A glutamate on one of the target's helices is the most distinctive residue of this site: the antibody's CDR-H3 loop meets it with backbone hydrogen bonds and a salt bridge. The target is an Hpt domain protein from Rhodobacterales, and the binder is an antibody Fv with a heavy chain (HC) and a light chain (LC). All structures and binding effects described here are computed, not measured.

Target sequence: MIDWPRVAELRDEIGVTEFDEVVPLFLQEVEATIADLPLRLHSAPETEAALHSLRGSALNLGFSAFAAICDDYEKTASAGDTAGIDMTLIAGLYEQSREAFLRDLPNQIAA

Starting design: VH: QVQLVQSGAEVKKPGASVKVSCKAFGYLAPYFKIHWVRQAPGQGLEWVGWIKLYNGNTNYAQKFQGRVTMTRDTSISTAYMELSRLRSDDTAVYYCARGGLVRSILRIWGQGTMVTVSS VL: DIQMTQSPSSVSASVGDRVTIACRASESISNDLNWYQQRPGKAPQLLIYAADKLESGVPSRFSGSGSGTDFTLTINSLQPEDFATYYCQQYDSDSPTFGGGTKLEIK

Predicted complex (target, then binder):
């Protein structure tokens, strides 16, 4: 669910104290994009762009399972199909990923 | 790789203005403060101010209030520092440095920009 | 603004020596103190953050201690590359300030 080697790589690259400051803002932006996504479903191009953004954010945070569903639905939207996008699955998998990430982060980054 | 790249050296006359740029490279660049720190020849480090790339909010050292303006262009991840009404004691190397949004730990520094003010 | 006073302003030492550098804040800054090294003609580099935490890639011969108003940087077994100027900097306030620097010269 979480790619912890990727999370560690990001933390090392940006700095340990900076990581703690940035992660909450980054999660807030992802959540805002998810909340806005139902309003974009009328437009396949707008949906594709939003899912592309979510996939990129998910990969940065190591949310590998969430990134995979964003990638699959980005491809669906690219083909012009937004009716097949399950918003309950997207939101649920994000929430599971967020809970696992925040629960385990202290043990994964403890020095 | 996180990196800060500054504009080239400047020579100015007293009373003029100078604008120095600092381009930020690396992951999540908008989510940091860019600090400006200057160093006169043979002297110590002096904090000038910071700007948040994310929203453009600034904080200036009292000594520079009214003479310094910091701006940014988010489309190219670049911060700017403009210092007006230059005088000879403004001659210094001007560094940009990246700090966190909360903690001003300056982990990454630009190469410095020499600004010379002479009549 | 919080004033940072460094002492000494310069120190002469030999390779292999132990050197300590002091930094004092005008008011309590908890442990919100950084140390930087600046080699001639180069930008400063972070050595220590949070008073005593070693930045990644910094040799273990560097150490920091202190809290409140009084802080120390210690360099054990000086190496040729350690001859530089060292600065403390507080980040307890939104307006960080630097100490005056300590130049470490070869004896």
């Amino acid at each position: 669910m979480i790619d912890w080697p990727r999370v560690a790589e990001l933390r090392d690259e940006i700095g340990v104290t900076e990581f703690d400051e940035v992660v909450p803002l980054f999660l807030q932006e992802v959540e805002a994009t998810i909340a806005d996504l139902p309003l974009r479903l009328h437009s396949a191009p707008e949906t594709e762009a939003a899912l592309h953004s979510l996939r990129g954010s998910a990969l940065n945070l190591g949310f590998s399972a969430f990134a995979a569903i964003c990638d699959d639905y980005e491809k669906t939207a690219s083909a012009g199909d937004t009716a097949g996008i399950d918003m309950t699955l997207i939101a649920g998998l994000y929430e599971q990923s967020r809970e696992a990430f925040l629960r385990d982060l202290p043990n994964q980054i403890a020095a | 790789q996180v990196q800060l790249v500054q504009s080239g050296a400047e020579v100015k006359k007293p009373g003029a203005s100078v604008k120095v740029s600092c381009k930020a490279f690396g992951y999540l660049a908008p989510y940091f403060k860019i600090h400006w720190v200057r160093q006169a020849p043979g002297q110590g480090l002096e904090w000038v101010g910071w700007i948040k790339l994310y929203n453009g909010n600034t904080n200036y050292a009292q000594k520079f209030q009214g003479r310094v303006t910091m701006t940014r262009d988010t489309s190219i991840s670049t911060a700017y520092m403009e210092l007006s009404r230059l005088r000879s004691d403004d001659t210094a190397v001007y560094y940009c440095a990246r700090g966190g949004l909360v903690r001003s730990i300056l982990r990454i520094w630009g190469q410095g920009t020499m600004v010379t003010v002479s009549s | 603004d919080i004033q940072m006073t460094q002492s000494p302003s310069s120190v002469s030492a030999s390779v292999g020596d132990r050197v300590t550098i002091a930094c004092r804040a005008s008011e309590s800054i908890s442990n919100d103190l950084n140390w930087y090294q600046q080699r001639p003609g180069k930008a400063p580099q972070l050595l220590i953050y949070a008073a005593d935490k070693l930045e990644s890639g910094v040799p273990s011969r560097f150490s920091g201690s202190g809290s409140g108003t009084d802080f120390t940087l210690t360099i054990n077994s000086l190496q040729p590359e350690d001859f530089a100027t060292y600065y403390c900097q507080q980040y307890d306030s939104d307006s960080p300030t630097f100490g005056g620097g300590t130049k470490l010269e070869i004896k």

Numbering runs sequentially along each chain and follows no antibody scheme. Binder residues are marked HC or LC, and unmarked residues belong to the target.

That glutamate is Glu21. In the starting design it hydrogen-bonds to the backbone of HC Leu101, HC Val102 and HC Arg103, and pairs with the side chain of HC Arg103. Nearby, HC Arg107 forms a salt bridge with Glu18 and a hydrogen bond with Thr17, while HC Ile105 and LC Tyr49 rest against Thr17. CDR-H1 covers a more hydrophobic helical surface that includes Leu10, Ile14, Val22 and Phe26. This design is the running best until a mutant scores above it.

The first mutant is HC Leu28Phe, in CDR-H1, where the leucine lies against Val22 and Phe26. It scores above the starting design and becomes the running best. The phenylalanine keeps those contacts and also reaches Leu10 and Asn60. Its neighbours adjust: HC Tyr27 leaves Leu10 and Glu13 to touch Phe26 and hydrogen-bond to Ser57, and HC Tyr31 picks up Leu25. The broad ring probably fills this hydrophobic surface more completely than leucine does.

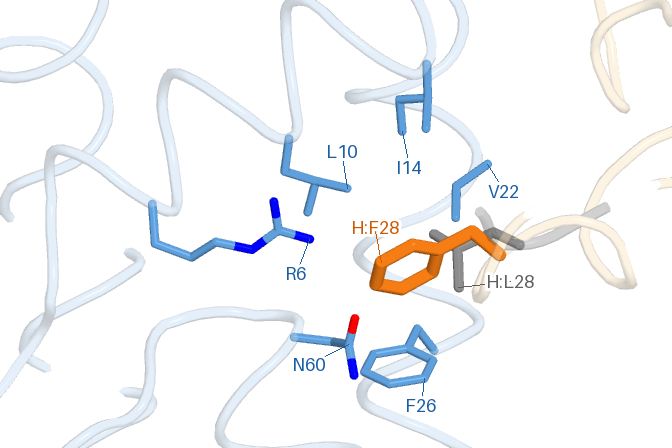
HC Leu28Phe is shown with the old side chain in gray, the new one in orange, and target residues including Leu10, Val22, Phe26 and Asn60 in blue. Dashes in these pictures mark polar contacts in a single prediction; the text goes by what most predictions agree on, which may be fewer bonds.

HC Tyr31Phe + HC Phe32Tyr moves a hydroxyl from one CDR-H1 ring to the next. HC Tyr31 lies across Val22, Leu25, Phe26 and Glu29 and hydrogen-bonds to Glu29, while HC Phe32 touches Ile14, Glu18 and Val22. The mutant scores far below the running best. No reliable bound structure emerges, so there are no new contacts to read. Either the missing hydrogen bond or the added hydroxyl could be responsible.

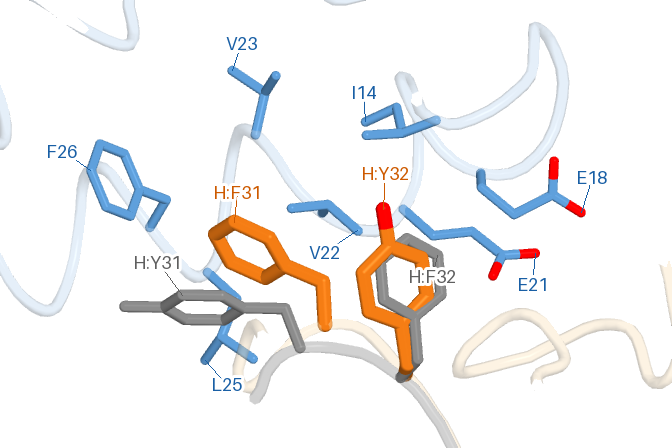
HC Tyr31Phe + HC Phe32Tyr is overlaid on the earlier design's pose, beside Ile14, Glu18, Val22, Leu25 and Phe26.

In CDR-H3, HC Val102Lys replaces a valine that rests on Glu21 and hydrogen-bonds to it through the backbone. It scores about level with the running best and is not kept. The lysine makes the same contacts and forms no salt bridge. Elsewhere, HC Arg98 gains a hydrogen bond to the Glu13 backbone and HC Arg103 lets go of Thr17. This position appears to work mainly through its backbone, which either residue supplies.

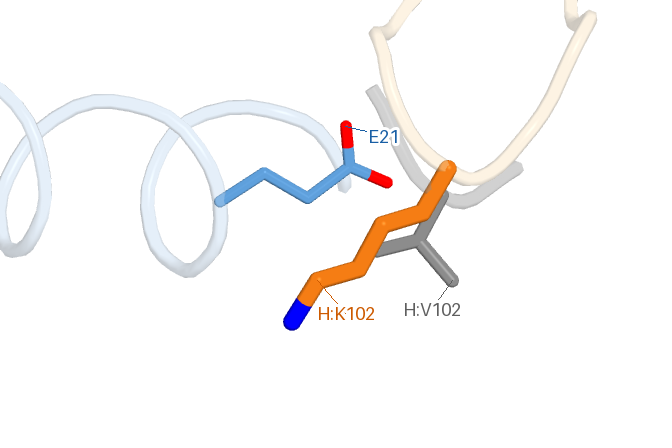
HC Val102Lys is shown next to Glu21.

HC Phe32Tyr + HC Gly100Asp changes both the ring that touches Ile14, Glu18 and Val22 and a CDR-H3 glycine that only grazes Glu18 and Glu21. The result falls far below the running best, and the complex cannot be modelled with confidence. An aspartate so near those glutamates would plausibly be repelled. HC Phe32Tyr is also suspect, since it appears in the earlier pair too, but neither mutant isolates it.

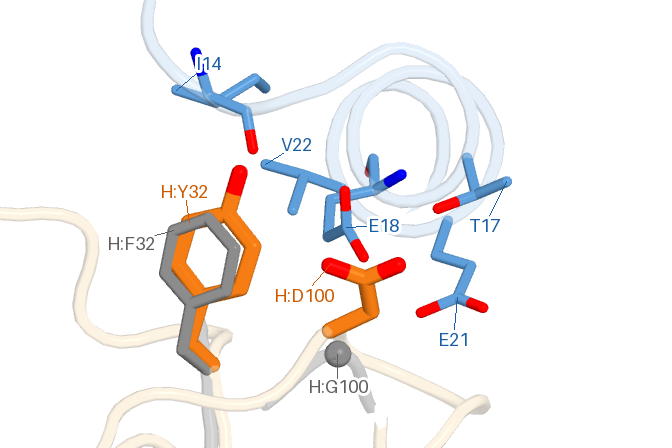
HC Phe32Tyr + HC Gly100Asp is overlaid on the earlier design's pose, with Ile14, Thr17, Glu18, Glu21 and Val22.

HC Tyr31Leu puts an aliphatic side chain in place of the tyrosine that spans Val22, Leu25 and Phe26 and bonds to Glu29. This mutant scores far below the running best, with no dependable placement on the target. Hydrophobicity alone seems insufficient here, as leucine offers neither a flat ring nor a hydroxyl.

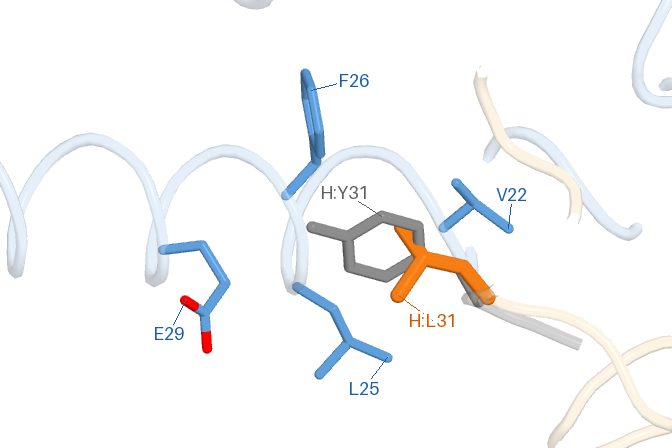
HC Tyr31Leu is shown with Val22, Leu25, Phe26 and Glu29.

HC Leu101Val + HC Val102Lys alters adjacent CDR-H3 residues whose backbones bond to Glu21, with the old valine also resting against it. The pair scores above the running best, and both replacements are carried forward. The backbone bonds survive, and HC Val101 now presses against Glu21 and Leu25, while HC Lys102 keeps only its backbone bond. Because the lysine alone makes little difference, the gain probably comes from HC Val101, whose short, branched side chain may sit more snugly against the helix. A joint effect remains possible.

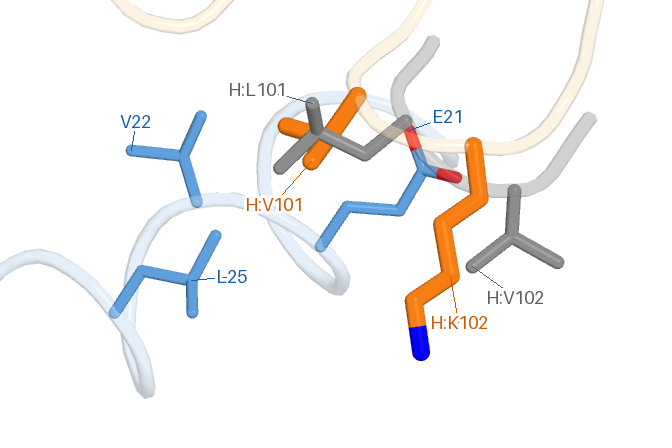
HC Leu101Val + HC Val102Lys is shown with Glu21, Val22 and Leu25.

In CDR-H2, HC Tyr54Lys replaces a tyrosine that has only a glancing contact with Glu29. It scores above the running best and takes its place. The lysine forms a salt bridge with Glu29, and elsewhere HC Arg98 settles against Glu18. A flexible, positively charged side chain likely makes use of a carboxylate that the tyrosine hardly engages.

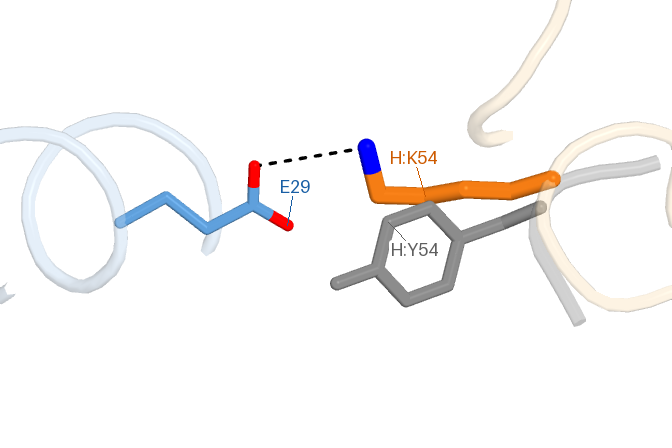
HC Tyr54Lys is shown beside Glu29.

HC Tyr31Ile returns to the tyrosine that covers Val22, Leu25 and Phe26 and hydrogen-bonds to Glu29. The mutant scores below the running best. Isoleucine merely brushes the hydrophobic residues and misses Glu29. The HC Lys54 salt bridge and the contact of HC Val101 with Val22 also go, although HC Val2 now touches Glu13 and LC Tyr49 touches Val16. Both aliphatic replacements suggest that the tyrosine's reach and hydroxyl matter, but the contacts do not explain why leucine costs more.

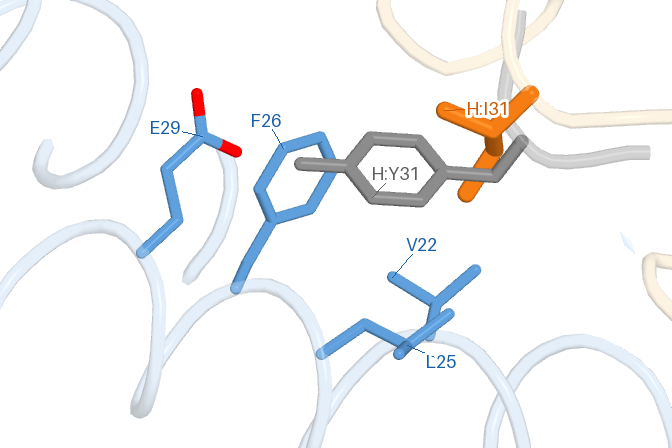
HC Tyr31Ile is shown with Val22, Leu25, Phe26 and Glu29.

At the base of CDR-H3, HC Arg98Gly replaces an arginine that hydrogen-bonds to the Ile14 backbone and lies against Glu18 in a salt bridge. It scores far below the running best. Glycine makes no lasting contact with the target, and HC Val101 loses Val22. The missing polar interactions are a likely cause, and glycine's flexibility may also loosen the loop.

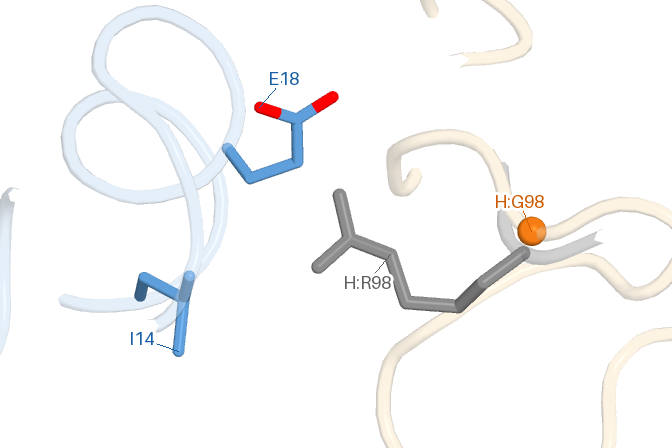
HC Arg98Gly is shown with Ile14 and Glu18.

HC Phe32Asn places a small polar amide where the ring meets Ile14, Glu18 and Val22. This mutant lands far below the running best and yields no trustworthy bound structure. Asparagine presumably cannot cover the nonpolar side chains of Ile14 and Val22, and burying an amide without hydrogen-bond partners is generally costly.

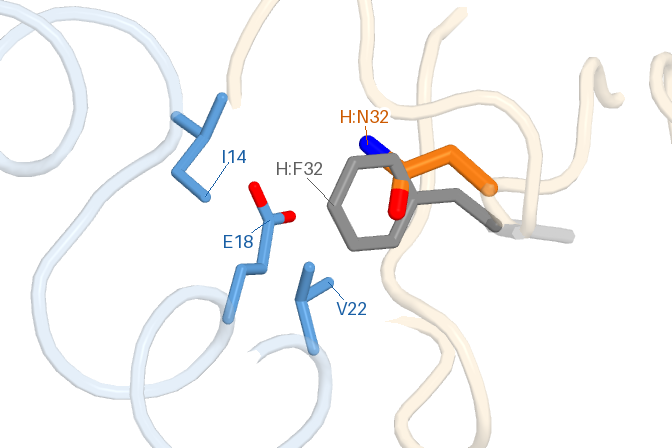
HC Phe32Asn is shown with Ile14, Glu18 and Val22.

HC Phe28Met + LC Glu55Gln involves both chains. The phenylalanine touches Leu10, Val22, Phe26 and Asn60, whereas the CDR-L2 glutamate has no stable contact with the target. Together the replacements score below the running best. Methionine keeps the hydrophobic contacts but loses Asn60, and the glutamine likewise finds no steady partner. HC Tyr27 loses its bond to Ser57, and packing is lost between HC Arg98 and Glu18 and between LC Tyr49 and Thr17. Removing the ring is a plausible cause, though the LC replacement may contribute.

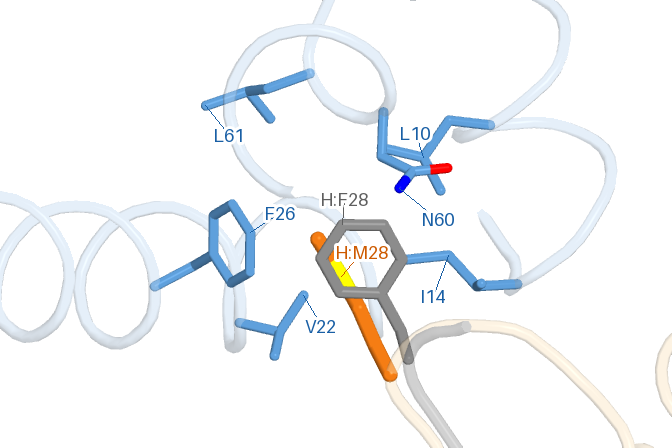
HC Phe28Met is shown with Leu10, Ile14, Val22, Phe26, Asn60 and Leu61.

HC Gly99Arg introduces a long, positive side chain at a CDR-H3 glycine that lightly touches Glu18. It scores far below the running best, and its position on the target is uncertain. Although the charge complements Glu18, the loop may lack room for the side chain or may need a backbone shape that glycine adopts most easily.

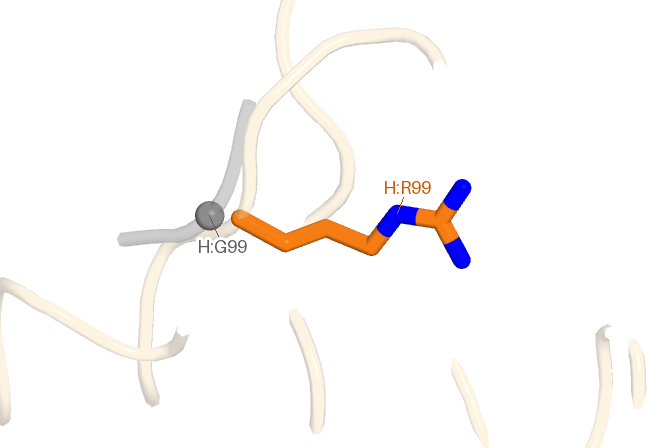
HC Gly99Arg is shown with no target residue near enough to draw.

HC Phe28Leu puts the starting residue in place of the ring that contacts Leu10, Val22, Phe26 and Asn60. The mutant comes in below the running best. Leucine holds on to Leu10, Val22 and Phe26, and HC Val2 gains Glu13, but the Asn60 contact and the bond from HC Tyr27 to Ser57 disappear. The same losses accompany methionine, which suggests that phenylalanine both reaches farther and helps position its neighbour.

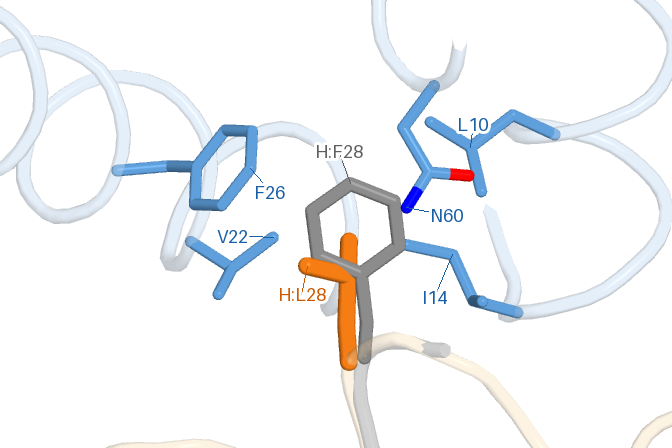
HC Phe28Leu is shown with Leu10, Ile14, Val22, Phe26 and Asn60.

HC Arg98Glu reverses the charge of the residue that bonds to the Ile14 backbone and pairs with Glu18. It scores below the running best. The glutamate has no persistent target contact, as expected for a carboxylate that can neither donate that hydrogen bond nor pair with another acid. The drop is smaller than with glycine, which the direct contacts do not explain; perhaps having a side chain helps preserve the loop's shape.

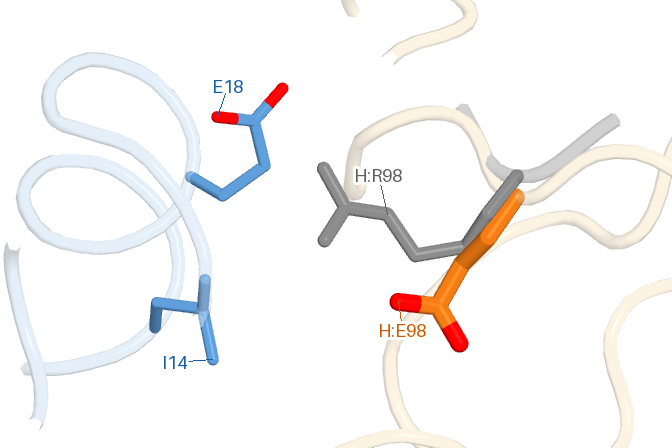
HC Arg98Glu is shown with Ile14 and Glu18.

HC Gly99Lys puts a slimmer positive side chain than arginine at the glycine that skims Glu18. The mutant scores far below the running best, and no convincing complex is predicted. Lysine and arginine fare alike, pointing to a constraint on space or backbone shape, although these long residues say little about how a small one would do.

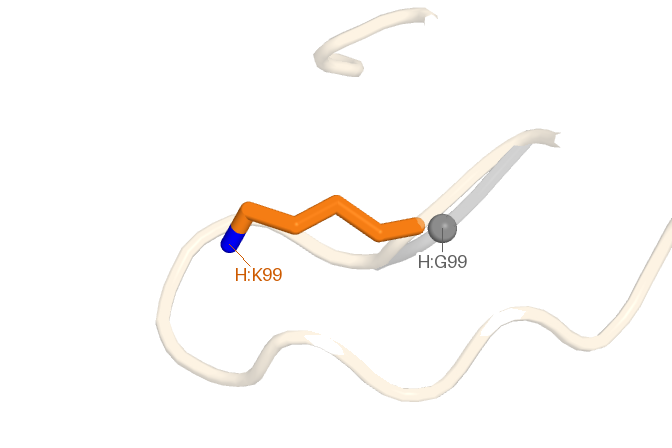
HC Gly99Lys is shown with no target residue within drawing range.

HC Phe32Val keeps a hydrophobic residue at the position facing Ile14, Glu18 and Val22. It scores far below the running best. Valine makes only faint contact with Val22, while HC Phe28 gains Ile14 and gives up Asn60. Taken with the asparagine mutant, this suggests that the position needs the ring's size and that nonpolar character alone is not enough.

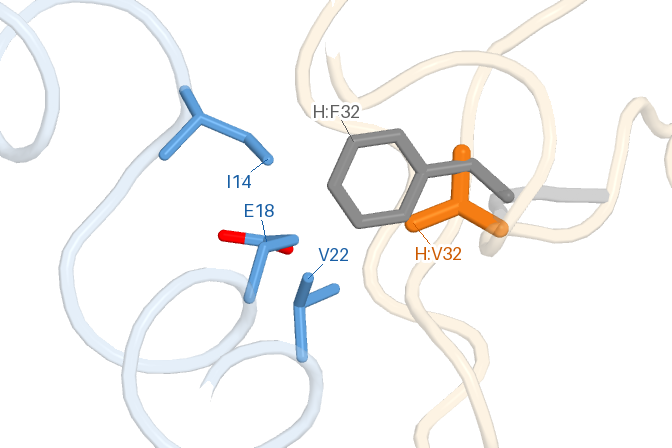
HC Phe32Val is shown with Ile14, Glu18 and Val22.

The best design overall carries HC Leu28Phe + HC Tyr54Lys + HC Leu101Val + HC Val102Lys. It scores far above the starting design, and its interface is predicted with confidence.

Final design: VH: QVQLVQSGAEVKKPGASVKVSCKAFGYFAPYFKIHWVRQAPGQGLEWVGWIKLKNGNTNYAQKFQGRVTMTRDTSISTAYMELSRLRSDDTAVYYCARGGVKRSILRIWGQGTMVTVSS VL: DIQMTQSPSSVSASVGDRVTIACRASESISNDLNWYQQRPGKAPQLLIYAADKLESGVPSRFSGSGSGTDFTLTINSLQPEDFATYYCQQYDSDSPTFGGGTKLEIK

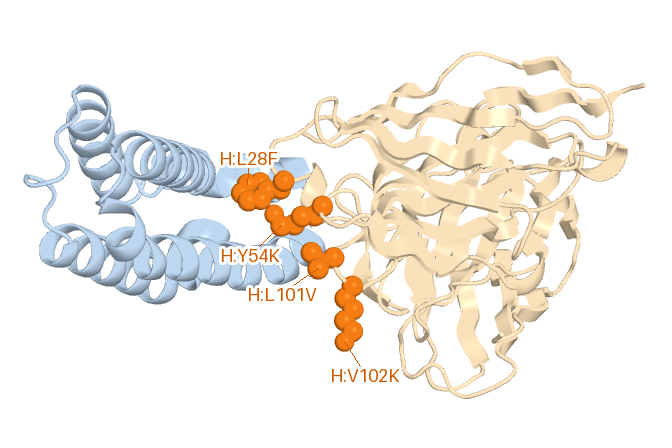
The whole final complex is shown with the target in pale blue, the binder in pale orange, and side chains that differ from the start as orange spheres.

Against this target, the predictions favor aromatic CDR-H1 residues over the hydrophobic surface around Val22 and Phe26. HC Phe28 reaches from Leu10 to Asn60, HC Tyr31 combines packing with a hydrogen bond to Glu29, and HC Phe32 covers Ile14 and Val22. They also favor positive side chains placed where they can pair with the surrounding glutamates: HC Lys54 with Glu29 and HC Arg98 with Glu18, alongside the unvaried HC Arg103 at Glu21 and HC Arg107 at Glu18. The CDR-H3 backbone holds Glu21, with a compact valine apparently preferred at HC position 101 and either valine or lysine tolerated at HC position 102. The changes to avoid, by these predictions, are non-aromatic residues at HC positions 28, 31 and 32, loss of HC Arg98, and long positive side chains in place of HC Gly99. Keeping HC Gly100 and leaving HC Phe32 without a hydroxyl also look prudent, though that evidence comes only from paired replacements.